The target, an archaeal Smr domain-containing protein: MISDLHGFGLFDAIEEIVEILEICVSSREYILLIIHGYRRGQVLKNYFQSKKFLRDMANEGYQLKELKHPNPGASMFKII

The starting design, a 71-residue minibinder: NEEEDEEELVPAIYRYLAKLAGKIRKAGSRRKIRLLREVYRAFRKAETVEEMLFAFIDFIDAVHEVEEEEQ

Predicted starting complex, target first:
Amino acid sequence: MISDLHGFGLFDAIEEIVEILEICVSSREYILLIIHGYRRGQVLKNYFQSKKFLRDMANEGYQLKELKHPNPGASMFKII
Amino acid sequence: NEEEDEEELVPAIYRYLAKLAGKIRKAGSRRKIRLLREVYRAFRKAETVEEMLFAFIDFIDAVHEVEEEEQ
Repeated sequence: MISDLHGFGLFDAIEEIVEILEICVSSREYILLIIHGYRRGQVLKNYFQSKKFLRDMANEGYQLKELKHPNPGASMFKII
Repeated sequence: NEEEDEEELVPAIYRYLAKLAGKIRKAGSRRKIRLLREVYRAFRKAETVEEMLFAFIDFIDAVHEVEEEEQ
């Protein structure tokens, strides 16, 4: 599943990802690429690459494993 | 392993790209159409899924830069 969050505020981005996670599970697509950028601010980058994000999604009922990816403008996860 | 997990993204990348390509062609932006040709060219040359992912993410970023300049 591909999600492009360019231009989102943090709260809206979190809401979007929770909705997308529901779609991922229902569609049996367990790899998520989050494209958040890094040039116009790093709020999204810092959040999605944090342990807080993993804990917040666990509280929503989704266990995520971070996958390594070299591009600084994106984060990648596996839904467990 | 992570290479197998990345490969699961390939169909999703193509689906996303096909949908975005339709929007770009309908909008008629010459700069975005050029970016679109470049990413398809990069996909044909890519030897790994990681190279495709890098090119795809760079393309998305570039499209947003063009959108900001064209607003």

The site is a strand surface bordered by loops. The target's strands present hydrophobic Ile2, Ile31, Leu33, Ile35, Ala74 and Met76, along with Asp4 and Lys78, while its loops supply His6, Glu29, Arg39, Arg40, Pro70 and Asn71. The binder lays helices 1 and 3 across this surface. Every structure and every verdict on binding here comes from computation, and none from experiment.

The starting design is the current lead as the rounds begin. What does tyrosine in place of Ile57, on binder helix 3, do?

Result: It is predicted to weaken binding greatly. Isoleucine rests against the target's Leu33, Ile35, Asn71 and Ala74. Tyrosine reaches target His69 with a hydrogen bond but leaves Ile35, and neighboring binder residues lose contacts with Leu33 and Asn71. The long ring probably fits poorly here.

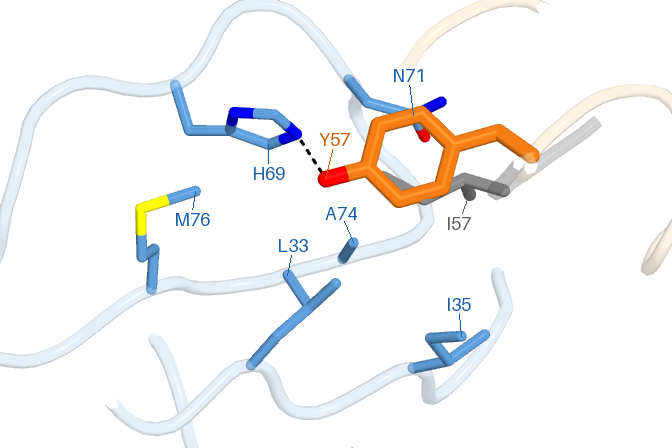
Tyrosine (orange) in place of Ile57 (gray), with target residues in blue, including Leu33, Ile35, His69 and Asn71. Each close-up shows one of several predicted models, with close polar atoms joined by dashes; the text goes by what most predictions agree on, which may be fewer bonds.

How about reversing a charge on helix 3, with lysine in place of Glu50?

Result: Predicted binding is about the same. Glutamate only brushes the target's Pro70, and lysine only brushes its Lys68. Neither is engaged enough, it seems, for the charge to matter.

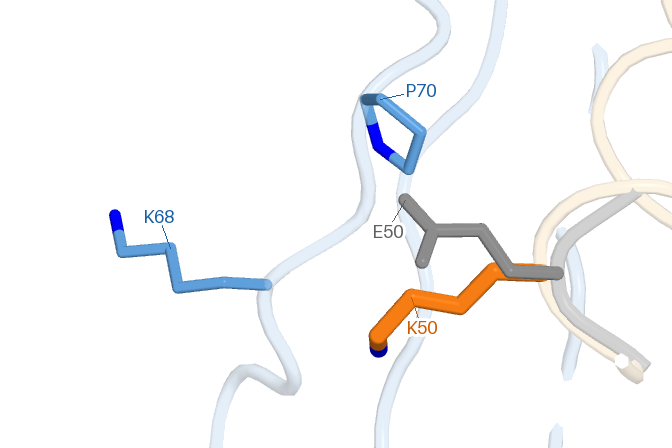
Lysine in place of Glu50, near target Lys68 and Pro70.

On helix 1, what follows from valine in place of Glu8?

Result: The change leaves predicted binding about level. Both side chains lean on target Ile31. Elsewhere, binder Ile13 settles against target Ile2, while binder Arg15 loses its salt bridge to target Glu29. A more hydrophobic partner for Ile31 brings no net gain.

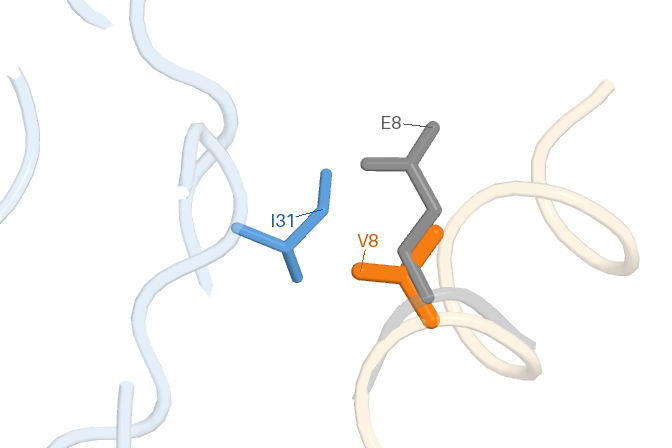
Valine in place of Glu8, beside target Ile31.

What happens with tryptophan in place of Asp61, on helix 3?

Result: This variant is a poorer predicted binder. Aspartate hydrogen-bonds to the target's His6, whereas tryptophan lies against His6 and Gly37. Binder Glu68 picks up a hydrogen bond to His6, but binder His64 loses its own, and binder Phe56 comes off target Ile35. The bulk apparently unsettles a polar arrangement.

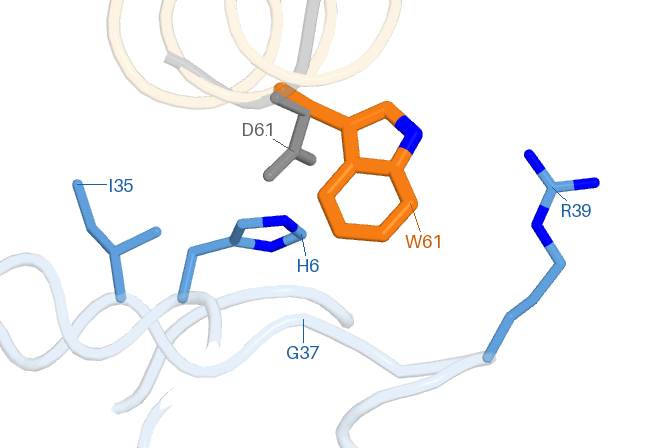
Tryptophan in place of Asp61, with target His6, Ile35, Gly37 and Arg39.

What about histidine in place of Phe54, also on helix 3?

Result: It is predicted to bind about as well as the current lead. Phenylalanine covers the target's Pro70 and Asn71. Histidine keeps the Pro70 contact and hydrogen-bonds to that residue's backbone, but no longer rests on Asn71, seemingly an even trade.

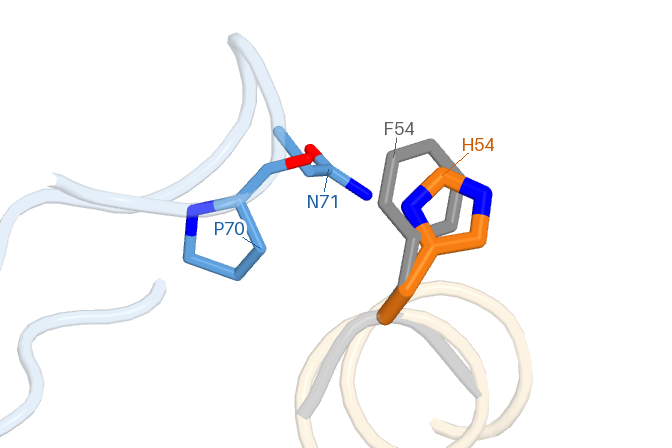
Histidine in place of Phe54, beside target Pro70 and Asn71.

And valine in place of Phe54?

Result: Again, predicted binding hardly moves. Valine touches target Pro70 and gives up Asn71, which suggests that the aromatic ring contributes little at this loop.

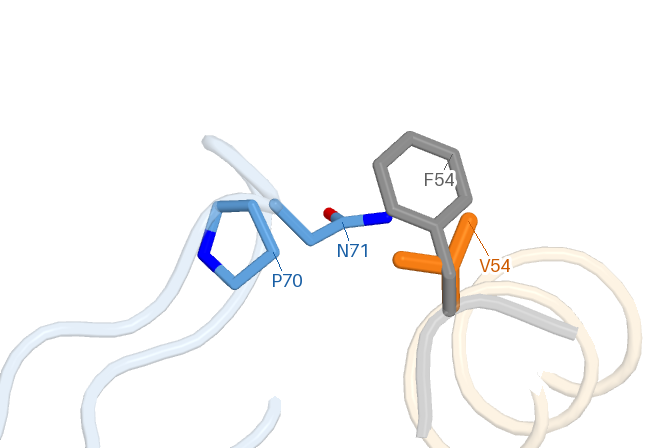
Valine in place of Phe54, beside target Pro70 and Asn71.

What comes of lysine in place of Asp61?

Result: The variant is predicted to bind far worse. It yields no reliable pose, so we cannot say what replaces the aspartate's hydrogen bond to target His6. A positive charge near the target's Arg39 is a plausible cause, though only an inferred one.

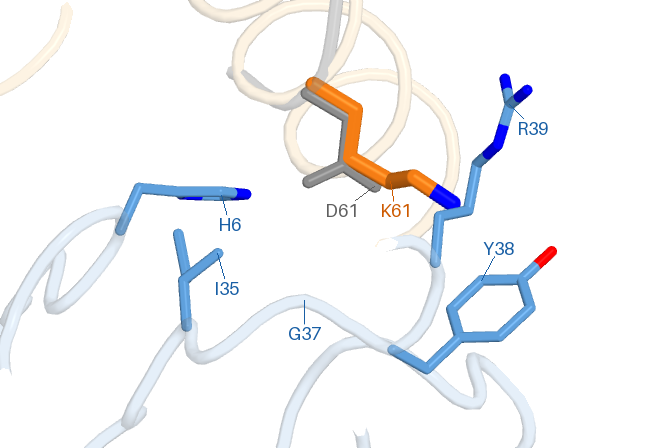
Lysine in place of Asp61, with the variant laid onto the earlier design's pose near target His6, Tyr38 and Arg39.

How does serine in place of Phe54 fare?

Result: It is a better predicted binder and becomes the current lead. Where phenylalanine lay against the target's Pro70 and Asn71, serine hydrogen-bonds to Asn71 through both side chain and backbone. Valine is also smaller and histidine also polar, yet neither helps, so the gain probably comes from this particular pairing with Asn71.

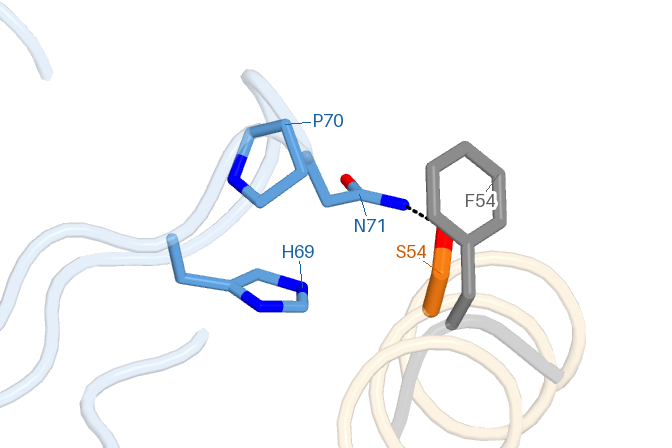
Serine in place of Phe54, with target His69, Pro70 and Asn71.

With Ser54 carried forward, what is the effect of threonine in place of Phe56, on helix 3?

Result: Binding is predicted to weaken sharply. Phenylalanine spans the target's Ile2, Leu33 and Ile35, while threonine holds no lasting contact. Binder Ile13 moves against Ile2, but binder Ser54 loses its backbone bond to target Asn71. A short, polar side chain likely leaves this hydrophobic patch poorly covered.

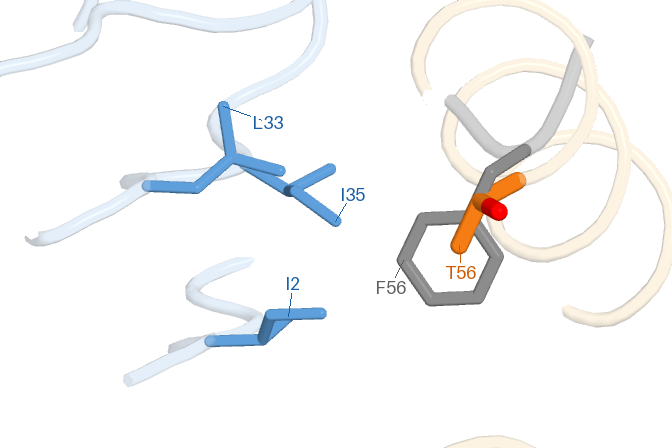
Threonine in place of Phe56, facing target Ile2, Leu33 and Ile35.

What does aspartate in place of Ala62 bring to helix 3?

Result: The predicted binding is essentially unchanged. Alanine has no persistent partner. Aspartate forms a salt bridge with target Arg39, as binder Asp61 now does too, while binder Ile57 slips off target Ile35. Exposed salt bridges compete with water, which may explain the lack of benefit.

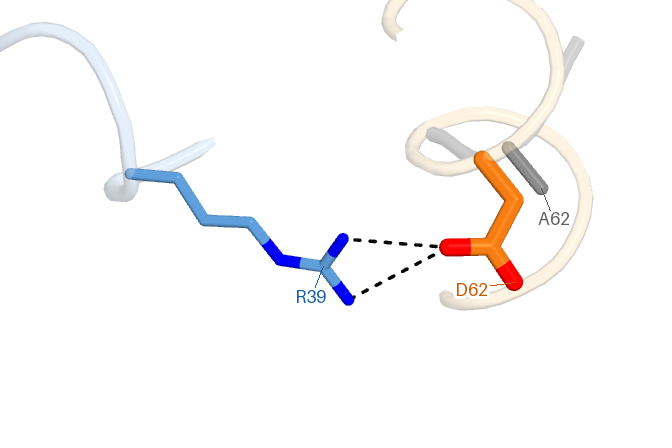
Aspartate in place of Ala62, near target Arg39.

With serine now at position 54, how does lysine in place of Asp61 behave?

Result: It is a much poorer predicted binder than the current lead. This time there is a pose to read: lysine lies against target Tyr38, and the hydrogen bond to target His6 is gone. Binder Phe56 and Ile57 both leave target Ile35, and binder Glu6 leaves target Met76. Taken with tryptophan, this suggests that the position suits a short, acidic hydrogen-bonding partner.

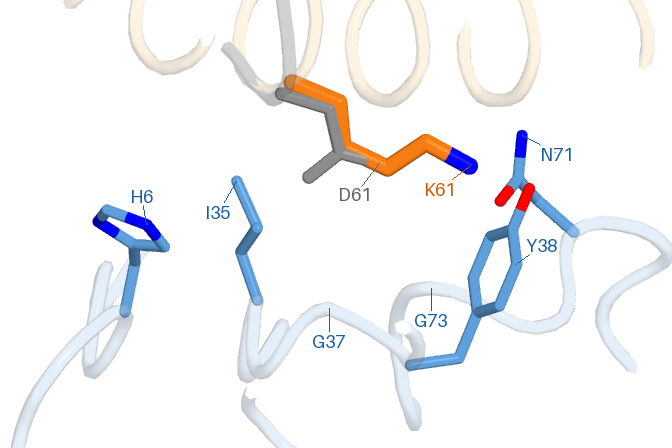
Lysine in place of Asp61, with target residues including His6, Ile35 and Tyr38.

Back on helix 1, what about glycine in place of Asp5?

Result: The design is predicted to bind worse. Aspartate rests on the target's Ile31 and Lys78 and forms a salt bridge with the lysine. Glycine merely grazes target Ile31 and Leu67. Binder Glu2 gains a contact with target Lys68, but binder Ile57 loses target Ile35. The missing side chain and glycine's tendency to loosen helices could both contribute.

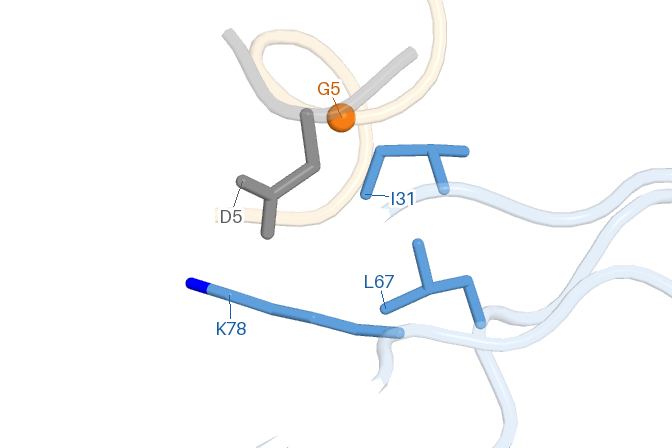
Glycine in place of Asp5, with target Ile31, Leu67 and Lys78.

Near the end of helix 3, what does alanine in place of Glu68 do?

Result: It makes little difference to predicted binding. Glutamate lies against target Arg40 in a salt bridge, and alanine scarcely reaches it. Binder Glu65 takes up a bridge to Arg40, perhaps compensating, while binder Ile57 loses its contact with target Ile35.

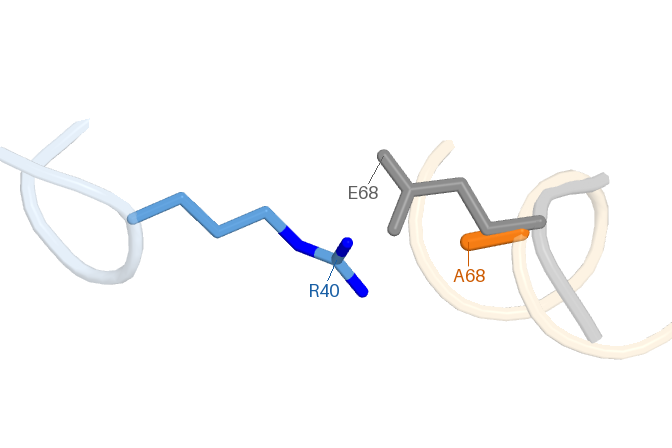
Alanine in place of Glu68, near target Arg40.

What if helix 3 carries valine in place of Ile60?

Result: Predicted binding holds about steady. Isoleucine touches the target's Asp4 and Ile35, and valine keeps only Ile35. Contact with the acidic residue appears dispensable when the hydrophobic one remains.

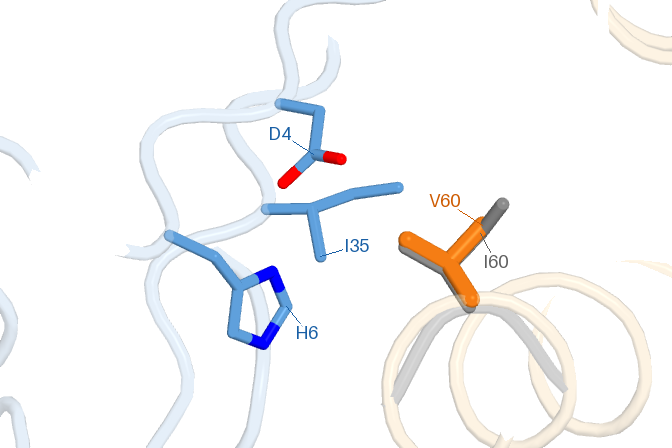
Valine in place of Ile60, with target Asp4, His6 and Ile35.

And the same shortening on helix 1, valine in place of Ile13?

Result: This change is predicted to strengthen binding, and the variant becomes the current lead. Both side chains only skim target Ile2, and elsewhere binder Leu53 loses its contact with target His69. The contacts do not explain the gain.

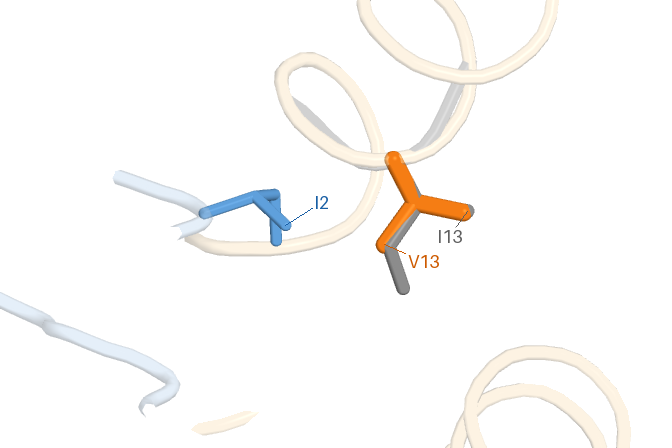
Valine in place of Ile13, near target Ile2.

With Val13 and Ser54 both retained, how does serine in place of Glu68 do?

Result: It is neither a better nor a poorer predicted binder. A hydrogen bond to target Arg40 replaces the glutamate's salt bridge, and binder Glu65 switches its own bridge from target Arg39 to Arg40. As with alanine, the neighboring acid seems able to cover.

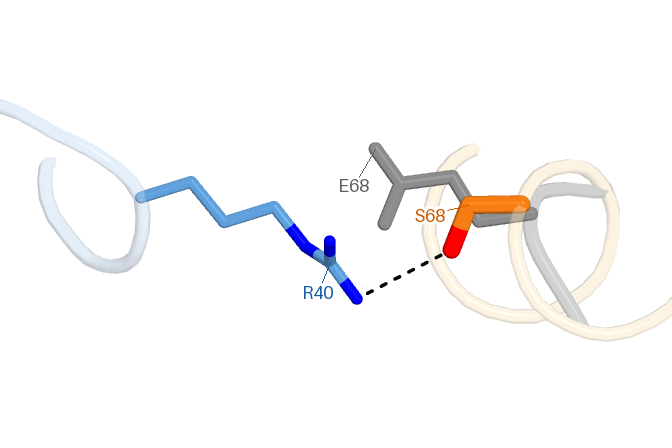
Serine in place of Glu68, near target Arg40.

What does leucine in place of Glu50 offer?

Result: The variant is predicted to bind much like the current lead. Glutamate here rests on target Pro70, and leucine touches both Pro70 and target Lys68. Binder Leu53 and Ile57 also meet Pro70, and Leu53 reaches target Met76. However, binder Glu6 leaves Met76 and binder Glu65 loses its bridge to target Arg39, so gains and losses may cancel.

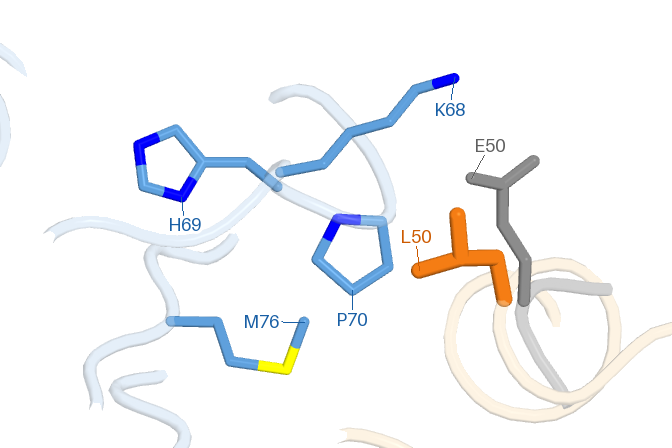
Leucine in place of Glu50, with target Lys68, His69, Pro70 and Met76.

The best design overall carries serine in place of Phe54 and valine in place of Ile13. It is a better predicted binder than the start, and its interface is modelled with confidence.

Its sequence: NEEEDEEELVPAVYRYLAKLAGKIRKAGSRRKIRLLREVYRAFRKAETVEEMLSAFIDFIDAVHEVEEEEQ

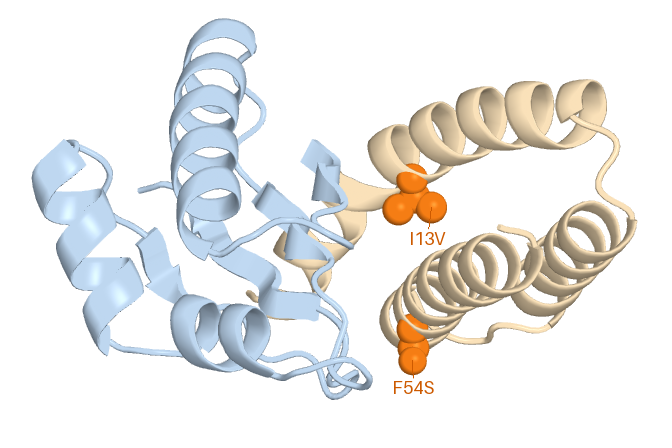
The final complex, with the target pale blue, the binder pale orange and the side chains that differ from the start as orange spheres.

So what does this target want from a binder? The predictions favor hydrophobic cover for its strands: a large nonpolar ring at binder position 56, over target Ile2, Leu33 and Ile35, and a compact, branched side chain at 57. Either isoleucine or valine serves at 60. Binder Leu9, Ala12 and Tyr16 extend this cover, though no round tests them.

Around that center, the predictions favor specific polar partners: binder Ser54 for target Asn71, binder Asp61 for target His6 and Arg39, and binder Asp5 for target Lys78. They also prefer valine to isoleucine at 13, for reasons that remain unclear. Binder positions 8, 50, 62 and 68 tolerate the changes tried, and extra contacts there bring no predicted gain. What the predictions advise against is glycine at 5, a small polar residue at 56, a bulky ring at 57 or 61, and a positive charge at 61.